# An antibody meets a Streptomyces BON domain-containing protein

We start with an antibody Fv modelled against the helices and neighbouring loops of a BON domain-containing protein from Streptomyces.

The target, possibly one domain of the full protein: MPEGMLQGIVSRADLLKVFLRPDEDIEEEVRRTVVAYLFPAFSHAIHVNVHEGVVTLRGHVRDTSLVSVAVRLVRAVEGVVDVEPHLTGESTPPTSPESM

The starting design: VH: EVQLVESGAEVKKPGASVKVSCKASGYTGIVDLTHWVRQAPGQRLEWMGWIDPESGNTKYSQKFQDRVTITRDTSASTAYMELSSLRSEDTAIYYCARAQLFLPRGQIYFSPFGMQYWGQGTLVTVSS VL: QSALTQPASVSGSPGQSITISCTGTSSDIGGYNYVSWFQQHPGKAPKLMLYDVSKRPSGVSSRFSGSKSGNTASLTISGLQAEDEADYYCSSLAEGNRVVFGGGTKLTVL

Computed backbone of the complex, before any changes:
């Protein structure tokens, strides 16, 4: 008798895992494709946590000007439900030209 | 099809300001940074700055930061670059550029600094 | 700030391969993998040939390839053709999330 993968009835929990992308897979993709891409000098200093598809980005970066781009990219990753950015910059005066 | 359309050529006197517009159309995904790059006749490309059209965040070249202001109108899908205190050496073609790449089935692969799409360029002439 | 350093000109014969260098510092090319290359024919806007060091946009010939080592990026054009005659610019992300261009290289196909 063939081993029962044929009628190996996928449990209800197993089906949910197929339809719900594992948090670990989301975290790895966000770290590799968003954090390393946008913040290469800080990629090891930015913590990515994923819980039930909610991605938290936490840490300090030198310049927060690309954080909004990072949030949009993370939101586009398959399985992401929401993004909570907690990335803060170093305390420095504004560098905007308007502050001349 | 992705298009960036800039405003028409301008003639200005020294000391004036100029504001160039860049209207984007045909984008169907994540909106990326809008860059401004200029090129004086026979000269190299010079990066002036970028704006994130969703947040309004900007970065400017150190050369231009005292005279350039980049803004946007999200409802019009338009970015603007204003250069003040014009001098004759500001005579140049001013380009806007954006990076936005879509891969099959809506997966986004893009480089914010790739500058794949360019406007047609706006000639600004500064003369007395 | 300071432009990336490119040779002022490079020449080659049809069918040859040529390489254009683009040298910066650890604050730009050496610290980031956001190097782009642009081709510009007279009177036209620049065209993106490579991004992220070595990636080609759709529609760009595989004759164009890119690499970097340390603070120097390279554009290689194999099988030179007459239409490759143009100005070529590199650009890189720099510290502070700014962009810097190279000074440009005129490629002549002899």
């Amino acid at each position: 008798m063939p081993e029962g993968m044929l009628q190996g009835i996928v449990s209800r929990a197993d089906l949910l895992k197929v339809f719900l992308r594992p948090d670990e897979d989301i975290e790895e993709e966000v770290r590799r494709t968003v954090v390393a891409y946008l913040f290469p000098a800080f990629s090891h200093a930015i913590h990515v946590n994923v819980h039930e598809g909610v991605v938290t980005l936490r840490g300090h970066v030198r310049d927060t000007s690309l954080v909004s781009v990072a949030v949009r990219l993370v939101r586009a990753v398959e399985g992401v439900v929401d993004v909570e950015p907690h990335l803060t910059g170093e305390s420095t005066p504004p560098t905007s030209p308007e502050s001349m | 099809e992705v298009q960036l359309v800039e405003s028409g050529a301008e003639v200005k006197k020294p000391g004036a300001s100029v504001k160039v517009s860049c209207k984007a159309s045909g984008y169907t995904g994540i909106v990326d940074l809008t860059h401004w790059v200029r090129q004086a006749p026979g000269q190299r490309l010079e990066w002036m700055g970028w704006i994130d059209p969703e947040s309004g965040n900007t970065k400017y070249s150190q050369k231009f930061q005292d005279r350039v202001t980049i803004t946007r109108d999200t409802s019009a899908s338009t970015a603007y670059m204003e250069l003040s205190s014009l001098r004759s050496e500001d005579t140049a073609i001013y380009y806007c550029a954006r990076a936005q790449l879509f891969l099959p089935r809506g997966q986004i692969y893009f480089s914010p600094f790739g500058m794949q799409y360019w406007g047609q360029g706006t000639l600004v002439t500064v003369s007395s | 700030q300071s432009a990336l350093t490119q040779p002022a000109s490079v020449s080659g014969s049809p069918g040859q391969s040529i390489t254009i260098s683009c040298t910066g510092t650890s604050s730009d090319i050496g610290g980031y993998n956001y190097v782009s290359w642009f081709q510009q024919h007279p009177g036209k806007a620049p065209k993106l040939m490579l991004y992220d060091v070595s990636k080609r946009p759709s529609g760009v010939s595989s004759r164009f390839s890119g690499s970097k080592s340390g603070n120097t990026a390279s554009l290689t054009i194999s099988g030179l053709q007459a239409e490759d005659e143009a100005d070529y610019y590199c650009s890189s992300l720099a510290e502070g999330n700014r962009v810097v261009f190279g000074g440009g290289t005129k490629l002549t196909v002899l």

Numbering is sequential along each chain. Heavy-chain Asp52 and Glu54 form salt bridges with target Arg72, while heavy-chain Ile30 lies against that arginine and target Leu73 and Ala76. Heavy-chain Trp50 covers target Ser65 and Leu66, and heavy-chain Lys59 pairs with target Asp63. On another helix, target Tyr37 makes hydrogen bonds with light-chain Tyr34 and Asp52.

Structures and outcomes alike are computed rather than measured: each change in binding reflects how a structure prediction model rates that mutant's interface.

## 1. Glycine in place of light-chain Leu93

Our first mutant puts glycine in place of light-chain Leu93, a CDR-L3 residue with no consistent contact with the target. The result is a predicted gain, and we carry the mutation forward. Glycine makes no lasting contact either, but the antibody shifts on the target. Removing the side chain may let the loop settle differently, though direct contacts do not explain the gain.

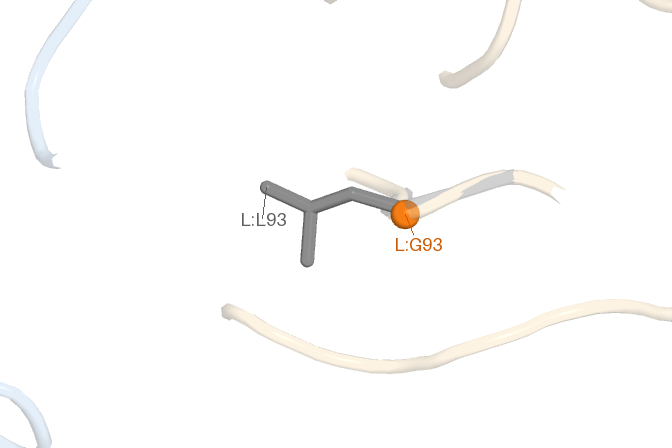
Glycine (orange) in place of light-chain Leu93 (gray), with the old binder laid onto the new pose; target residues, blue in these close-ups, are too distant to appear here. In every panel, a dashed line is a polar contact in that particular model; the text follows the consensus of the predictions, so the two can differ.

## 2. Serine in place of light-chain Glu95

In the best design so far, light-chain Glu95 of CDR-L3 forms a salt bridge with target Arg62. Serine in its place is predicted to be neutral, so glutamate stays. The serine has no dependable partner, and the pose moves. Perhaps the bridge contributes little, or the movement compensates for its loss.

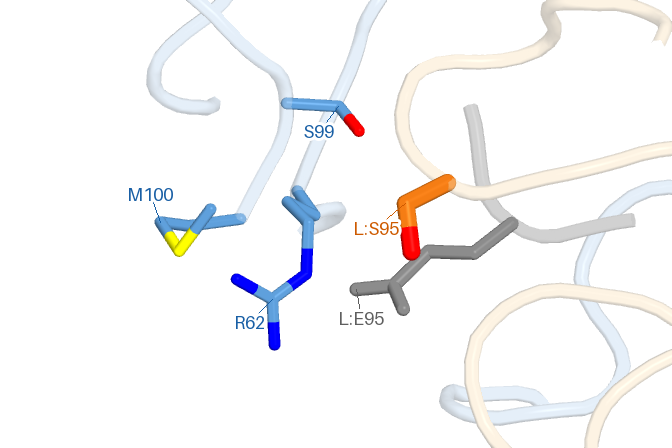
Serine in place of light-chain Glu95, with target Arg62, Ser99 and Met100.

## 3. Valine in place of heavy-chain Tyr109

Now to CDR-H3, where heavy-chain Tyr109 rests against target Tyr37. With the smaller, branched valine here, the mutant scores about level with the best design so far, and we keep tyrosine. Valine loses steady touch with the target, which suggests that this particular aromatic contact is dispensable.

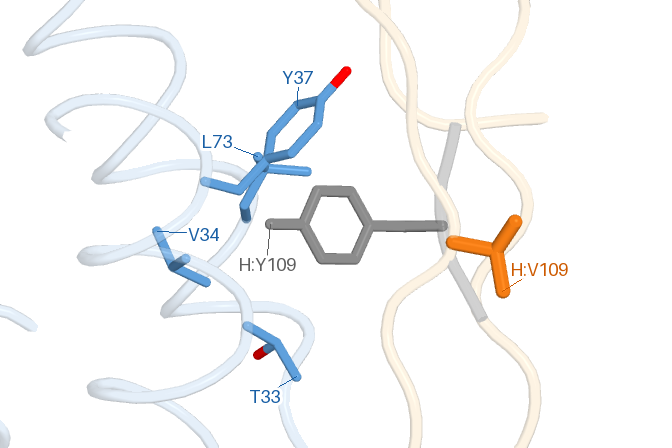
Valine in place of heavy-chain Tyr109, with target Thr33, Val34, Tyr37 and Leu73.

## 4. Tryptophan in place of heavy-chain Phe102

In the same loop, heavy-chain Phe102 leans on target Ala76. What does the larger ring of tryptophan do? Predicted binding is essentially unchanged, and phenylalanine remains. Tryptophan finds no stable contact, so the extra surface apparently goes unused, and the contact with the small alanine seems to matter little.

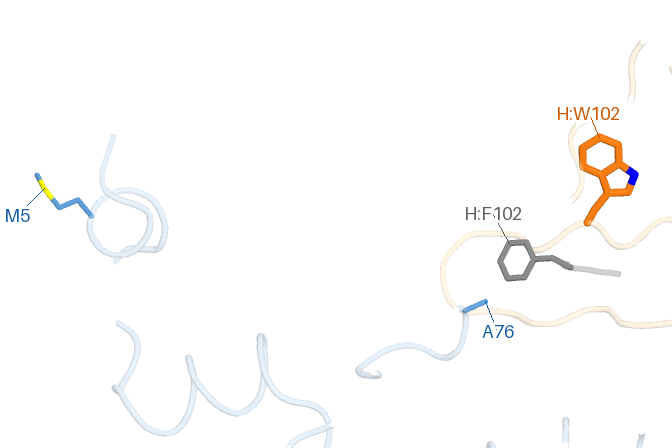
Tryptophan in place of heavy-chain Phe102, with target Met5 and Ala76.

## 5. Histidine in place of heavy-chain Tyr109

We return to heavy-chain Tyr109 and its contact with target Tyr37, this time with histidine, a smaller and more polar ring. The mutation is predicted to be neutral and is left behind. Like valine, histidine makes no persistent contact. Two quite different replacements now suggest that the interface depends little on this side chain.

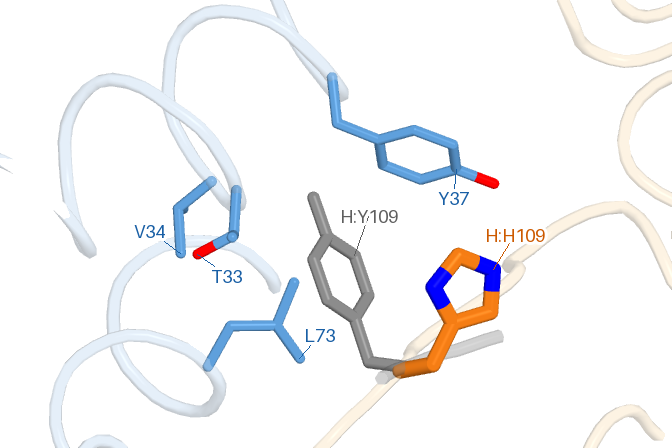
Histidine in place of heavy-chain Tyr109, with target Thr33, Val34, Tyr37 and Leu73.

## 6. Methionine in place of heavy-chain Pro112

Heavy-chain Pro112, also in CDR-H3, only grazes target Leu38. The mutant with methionine here scores above the best design so far and takes over that role.

Methionine nestles against target Leu38 and Leu66, and the pose shifts. Heavy-chain Val31 trades its backbone hydrogen bond to target Arg72 for contact with target Val69 and Leu73. Heavy-chain Asp52 gains a hydrogen bond to target Ser68, while heavy-chain Leu33 leaves target Leu66. A longer, flexible side chain probably reaches surface that proline cannot, and releasing proline's backbone constraint may also help.

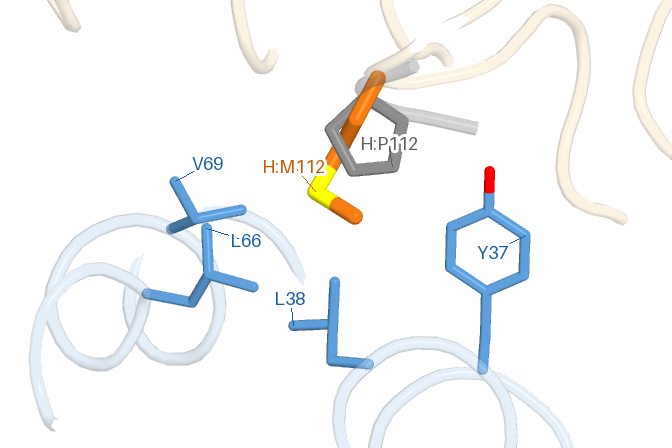
Methionine in place of heavy-chain Pro112, with target Tyr37, Leu38, Leu66 and Val69.

## 7. Tyrosine in place of heavy-chain Asp32

Heavy-chain Asp32 sits in CDR-H1 without a regular partner on the target. Tyrosine in its place brings no clear predicted change, so we retain aspartate. The ring finds no partner either. Elsewhere, heavy-chain Lys59 meets target Ser65, heavy-chain Ile30 loses target Arg72 and Leu73, and heavy-chain Asp52 loses its bond to target Ser68. These changes may offset one another or simply be minor.

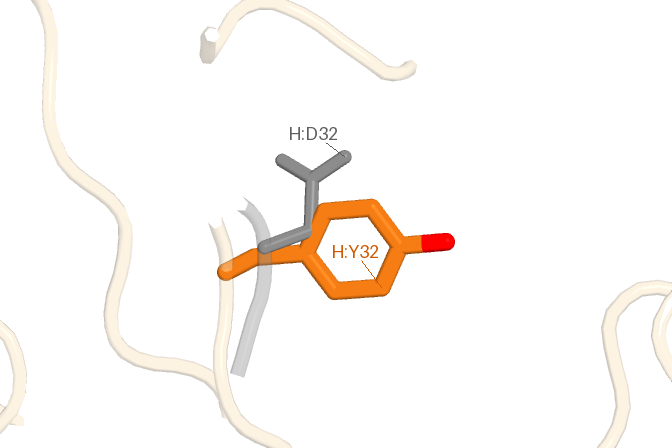
Tyrosine in place of heavy-chain Asp32, with no target residue near enough to draw.

## 8. Threonine in place of heavy-chain Lys59

In CDR-H2, heavy-chain Lys59 makes a salt bridge with target Asp63. Putting threonine here gives a predicted loss, and lysine stays. Threonine merely brushes target Ser65. The likely explanation is that a short, uncharged side chain supplies neither the reach nor the positive charge that suits the target's aspartate.

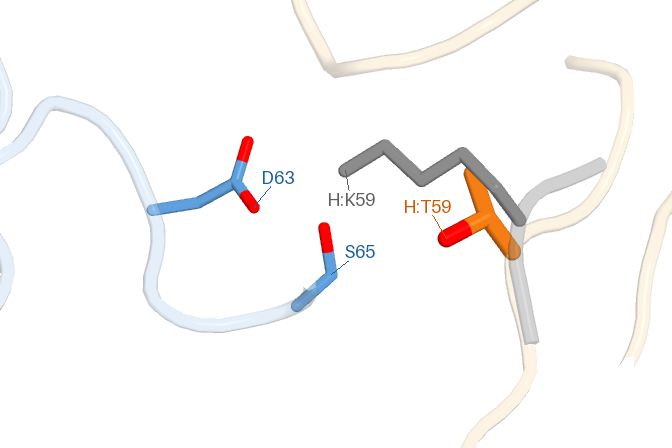
Threonine in place of heavy-chain Lys59, with target Asp63 and Ser65.

## 9. Isoleucine in place of heavy-chain Leu101

Heavy-chain Leu101 of CDR-H3 touches target Tyr37 and Leu73. Isoleucine has the same size but branches closer to the backbone. This mutation is predicted to be deleterious, and we set it aside. Isoleucine keeps the contact with target Leu73, but target Tyr37 loses both this neighbour and its hydrogen bond with heavy-chain Ser111. Since hydrophobicity hardly changes, shape is the probable cause.

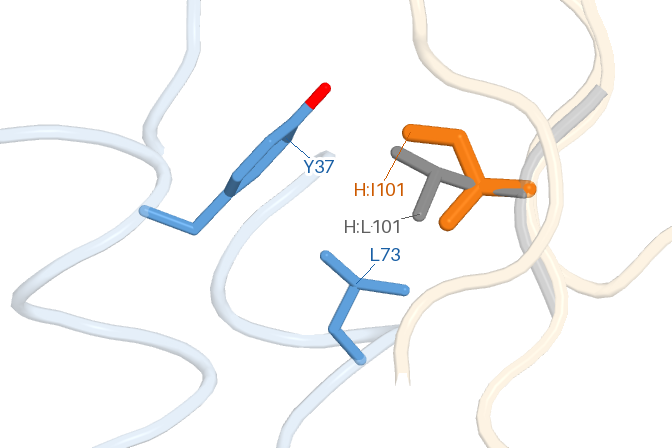
Isoleucine in place of heavy-chain Leu101, with target Tyr37 and Leu73.

## 10. Glutamate in place of heavy-chain Asp52

Heavy-chain Asp52, in CDR-H2, has a hydrogen bond to target Ser68 and a salt bridge with target Arg72. Glutamate carries the same charge one carbon farther out. The mutant scores below the best design so far, so aspartate remains.

The salt bridge survives, but the hydrogen bond goes. That bond also vanishes in mutant 7 without a clear penalty, so it may be only part of the story: the longer side chain may also fit this space less comfortably.

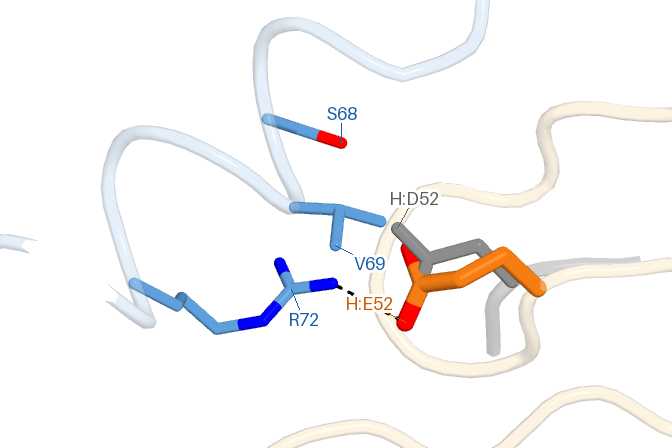
Glutamate in place of heavy-chain Asp52, with target Ser68, Val69 and Arg72.

## 11. Asparagine in place of heavy-chain Lys59

Back at heavy-chain Lys59, the salt-bridge partner of target Asp63, the replacement is now asparagine. We see a predicted loss and keep lysine. Asparagine does form a hydrogen bond to that aspartate, while light-chain Asn97 loses its bond to target Ser65. Taken with threonine, this suggests that polarity alone cannot stand in for a long, positively charged side chain.

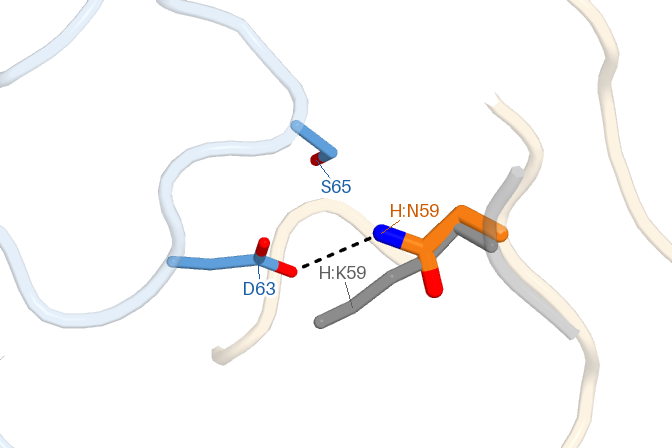
Asparagine in place of heavy-chain Lys59, with target Asp63 and Ser65.

## 12. Glutamine in place of heavy-chain Met112

Heavy-chain Met112, carried over from mutant 6, lies against target Leu38 and Leu66. Glutamine is similar in length but ends in a polar amide. The mutation is predicted to be beneficial, and this becomes the best design so far.

Glutamine exchanges the leucine contacts for a hydrogen bond to target Tyr37. Meanwhile, light-chain Glu95 settles against target Arg62, and heavy-chain Leu101 loses touch with target Tyr37. Both methionine and glutamine improve on proline, so reach or flexibility plausibly helps, with the hydrogen bond perhaps worth more here than the nonpolar contacts.

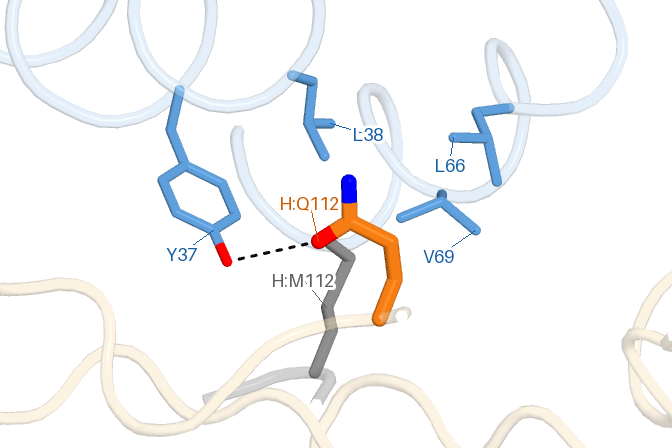
Glutamine in place of heavy-chain Met112, with target Tyr37, Leu38, Leu66 and Val69.

## 13. Tryptophan in place of light-chain Tyr34

In CDR-L1, light-chain Tyr34 rests on target Tyr37 and forms a hydrogen bond to its backbone. Tryptophan here produces a large predicted loss and is not kept.

Locally, little seems amiss: tryptophan preserves those interactions and also reaches target Leu38. Farther away, heavy-chain Val31 gains contact with target Arg72, but heavy-chain Leu103 parts from target Val77, heavy-chain Ile108 parts from target Leu73, and heavy-chain Gln112 loses its bond to target Tyr37. The bulkier ring may be accommodated at the expense of CDR-H3.

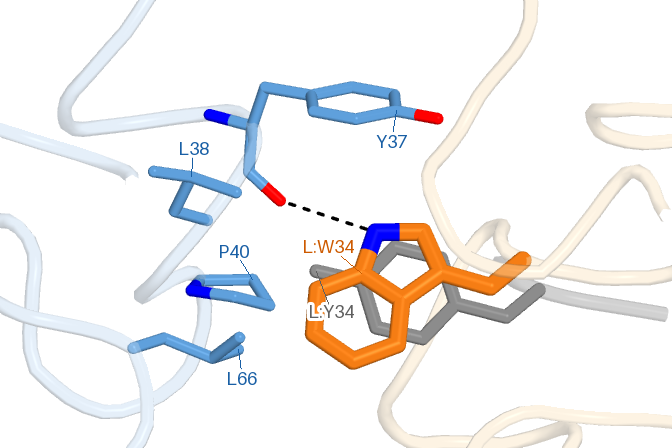
Tryptophan in place of light-chain Tyr34, with target Tyr37, Leu38, Pro40 and Leu66.

## 14. Histidine in place of heavy-chain Ser55

Heavy-chain Ser55 of CDR-H2 just skims target Ser68. With histidine in its place, the mutant scores far below the best design so far, and serine stays.

Histidine makes fuller contact with target Ser68, and the antibody repositions. Heavy-chain Ile108 and Phe110 pick up target Val34 and Tyr37, respectively, and heavy-chain Val31 regains its backbone bond to target Arg72. But that valine leaves target Val69 and Leu73, and heavy-chain Ile30 also leaves the leucine. The added bulk may lever CDR-H1 off this hydrophobic patch.

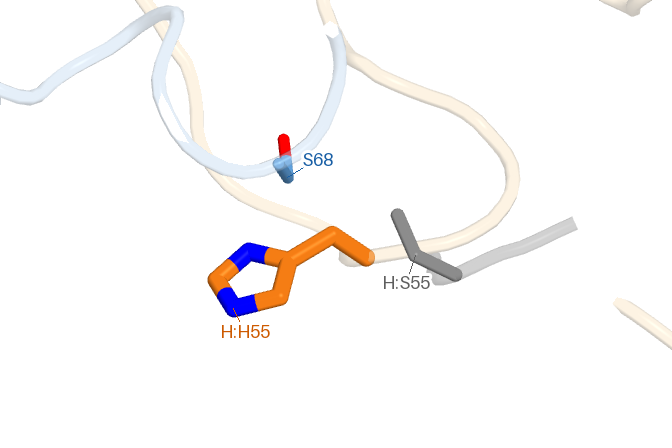
Histidine in place of heavy-chain Ser55, with target Ser68.

## 15. Valine in place of light-chain Asp52

The light chain has its own Asp52, in CDR-L2, which sits against target Tyr37 and forms a hydrogen bond with it. Valine here is predicted to be strongly deleterious, so we keep aspartate. Valine has no sustained contact with the target. Its side chain cannot accept a hydrogen bond, which probably deprives the target's tyrosine of an important partner.

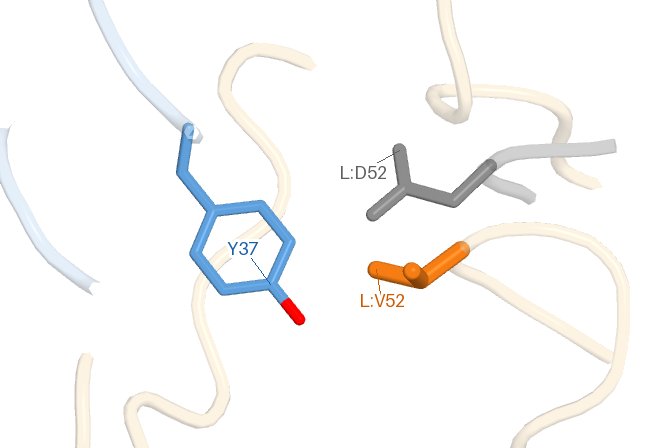
Valine in place of light-chain Asp52, with target Tyr37.

## 16. Tyrosine in place of heavy-chain Trp50

Heavy-chain Trp50, in CDR-H2, spreads across target Ser65 and Leu66. Tyrosine offers a smaller ring with a hydroxyl group. The predicted loss is large, and tryptophan remains.

Tyrosine forms a hydrogen bond to target Ser65 but gives up the broad contact. Hydrogen bonds also disappear between heavy-chain Gln112 and target Tyr37, and between light-chain Asn97 and target Asp63. Tryptophan's wide face likely steadies this target loop and the interactions around it.

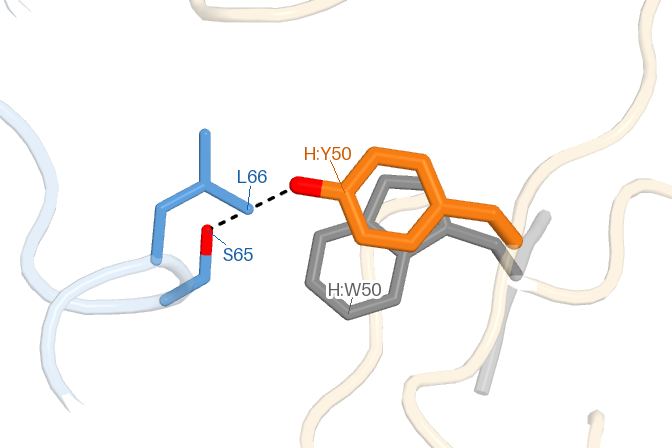
Tyrosine in place of heavy-chain Trp50, with target Ser65 and Leu66.

## What this target wants from a binder

The best design overall is mutant 12, with glycine in place of light-chain Leu93 and glutamine in place of heavy-chain Pro112. It scores far above the starting design, and its interface is predicted with confidence.

The final design: VH: EVQLVESGAEVKKPGASVKVSCKASGYTGIVDLTHWVRQAPGQRLEWMGWIDPESGNTKYSQKFQDRVTITRDTSASTAYMELSSLRSEDTAIYYCARAQLFLPRGQIYFSQFGMQYWGQGTLVTVSS VL: QSALTQPASVSGSPGQSITISCTGTSSDIGGYNYVSWFQQHPGKAPKLMLYDVSKRPSGVSSRFSGSKSGNTASLTISGLQAEDEADYYCSSGAEGNRVVFGGGTKLTVL

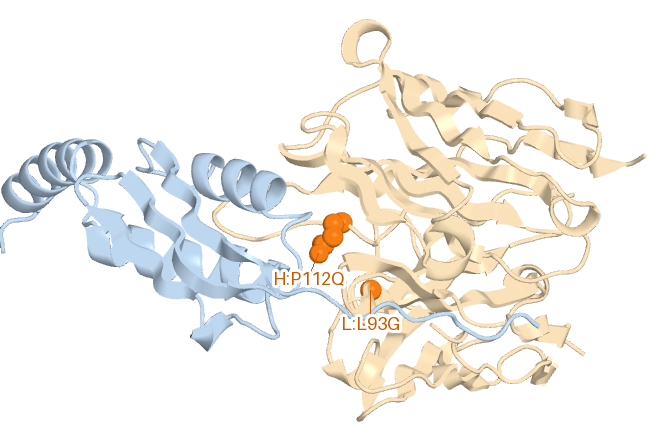
The final complex, with the target pale blue, the binder pale orange and the side chains that differ from the start as orange spheres.

The predictions favor surrounding target Tyr37 with hydrogen-bond partners: light-chain Tyr34 and Asp52, heavy-chain Ser111 and Gln112, and the backbone of heavy-chain Phe110. For target Val69, Leu73, Ala76 and Val77, they favor nonpolar cover, supplied by heavy-chain Ile30, Val31, Leu101, Leu103 and Ile108.

They also favor complementary charges of suitable length: aspartate at heavy-chain 52 facing target Arg72, and lysine at heavy-chain 59 facing target Asp63. Heavy-chain 50 does better with tryptophan spanning target Ser65 and Leu66, and light-chain 93 with glycine, despite its lack of direct contact. Light-chain 95 and heavy-chain 32, 102 and 109 tolerate the replacements tried.

The predictions argue against extra bulk at light-chain 34 or heavy-chain 55, branching near the backbone at heavy-chain 101, and a nonpolar residue at light-chain 52. On this target, they favor mutations that preserve the fit of the neighbouring loops over those that add a local contact at their expense.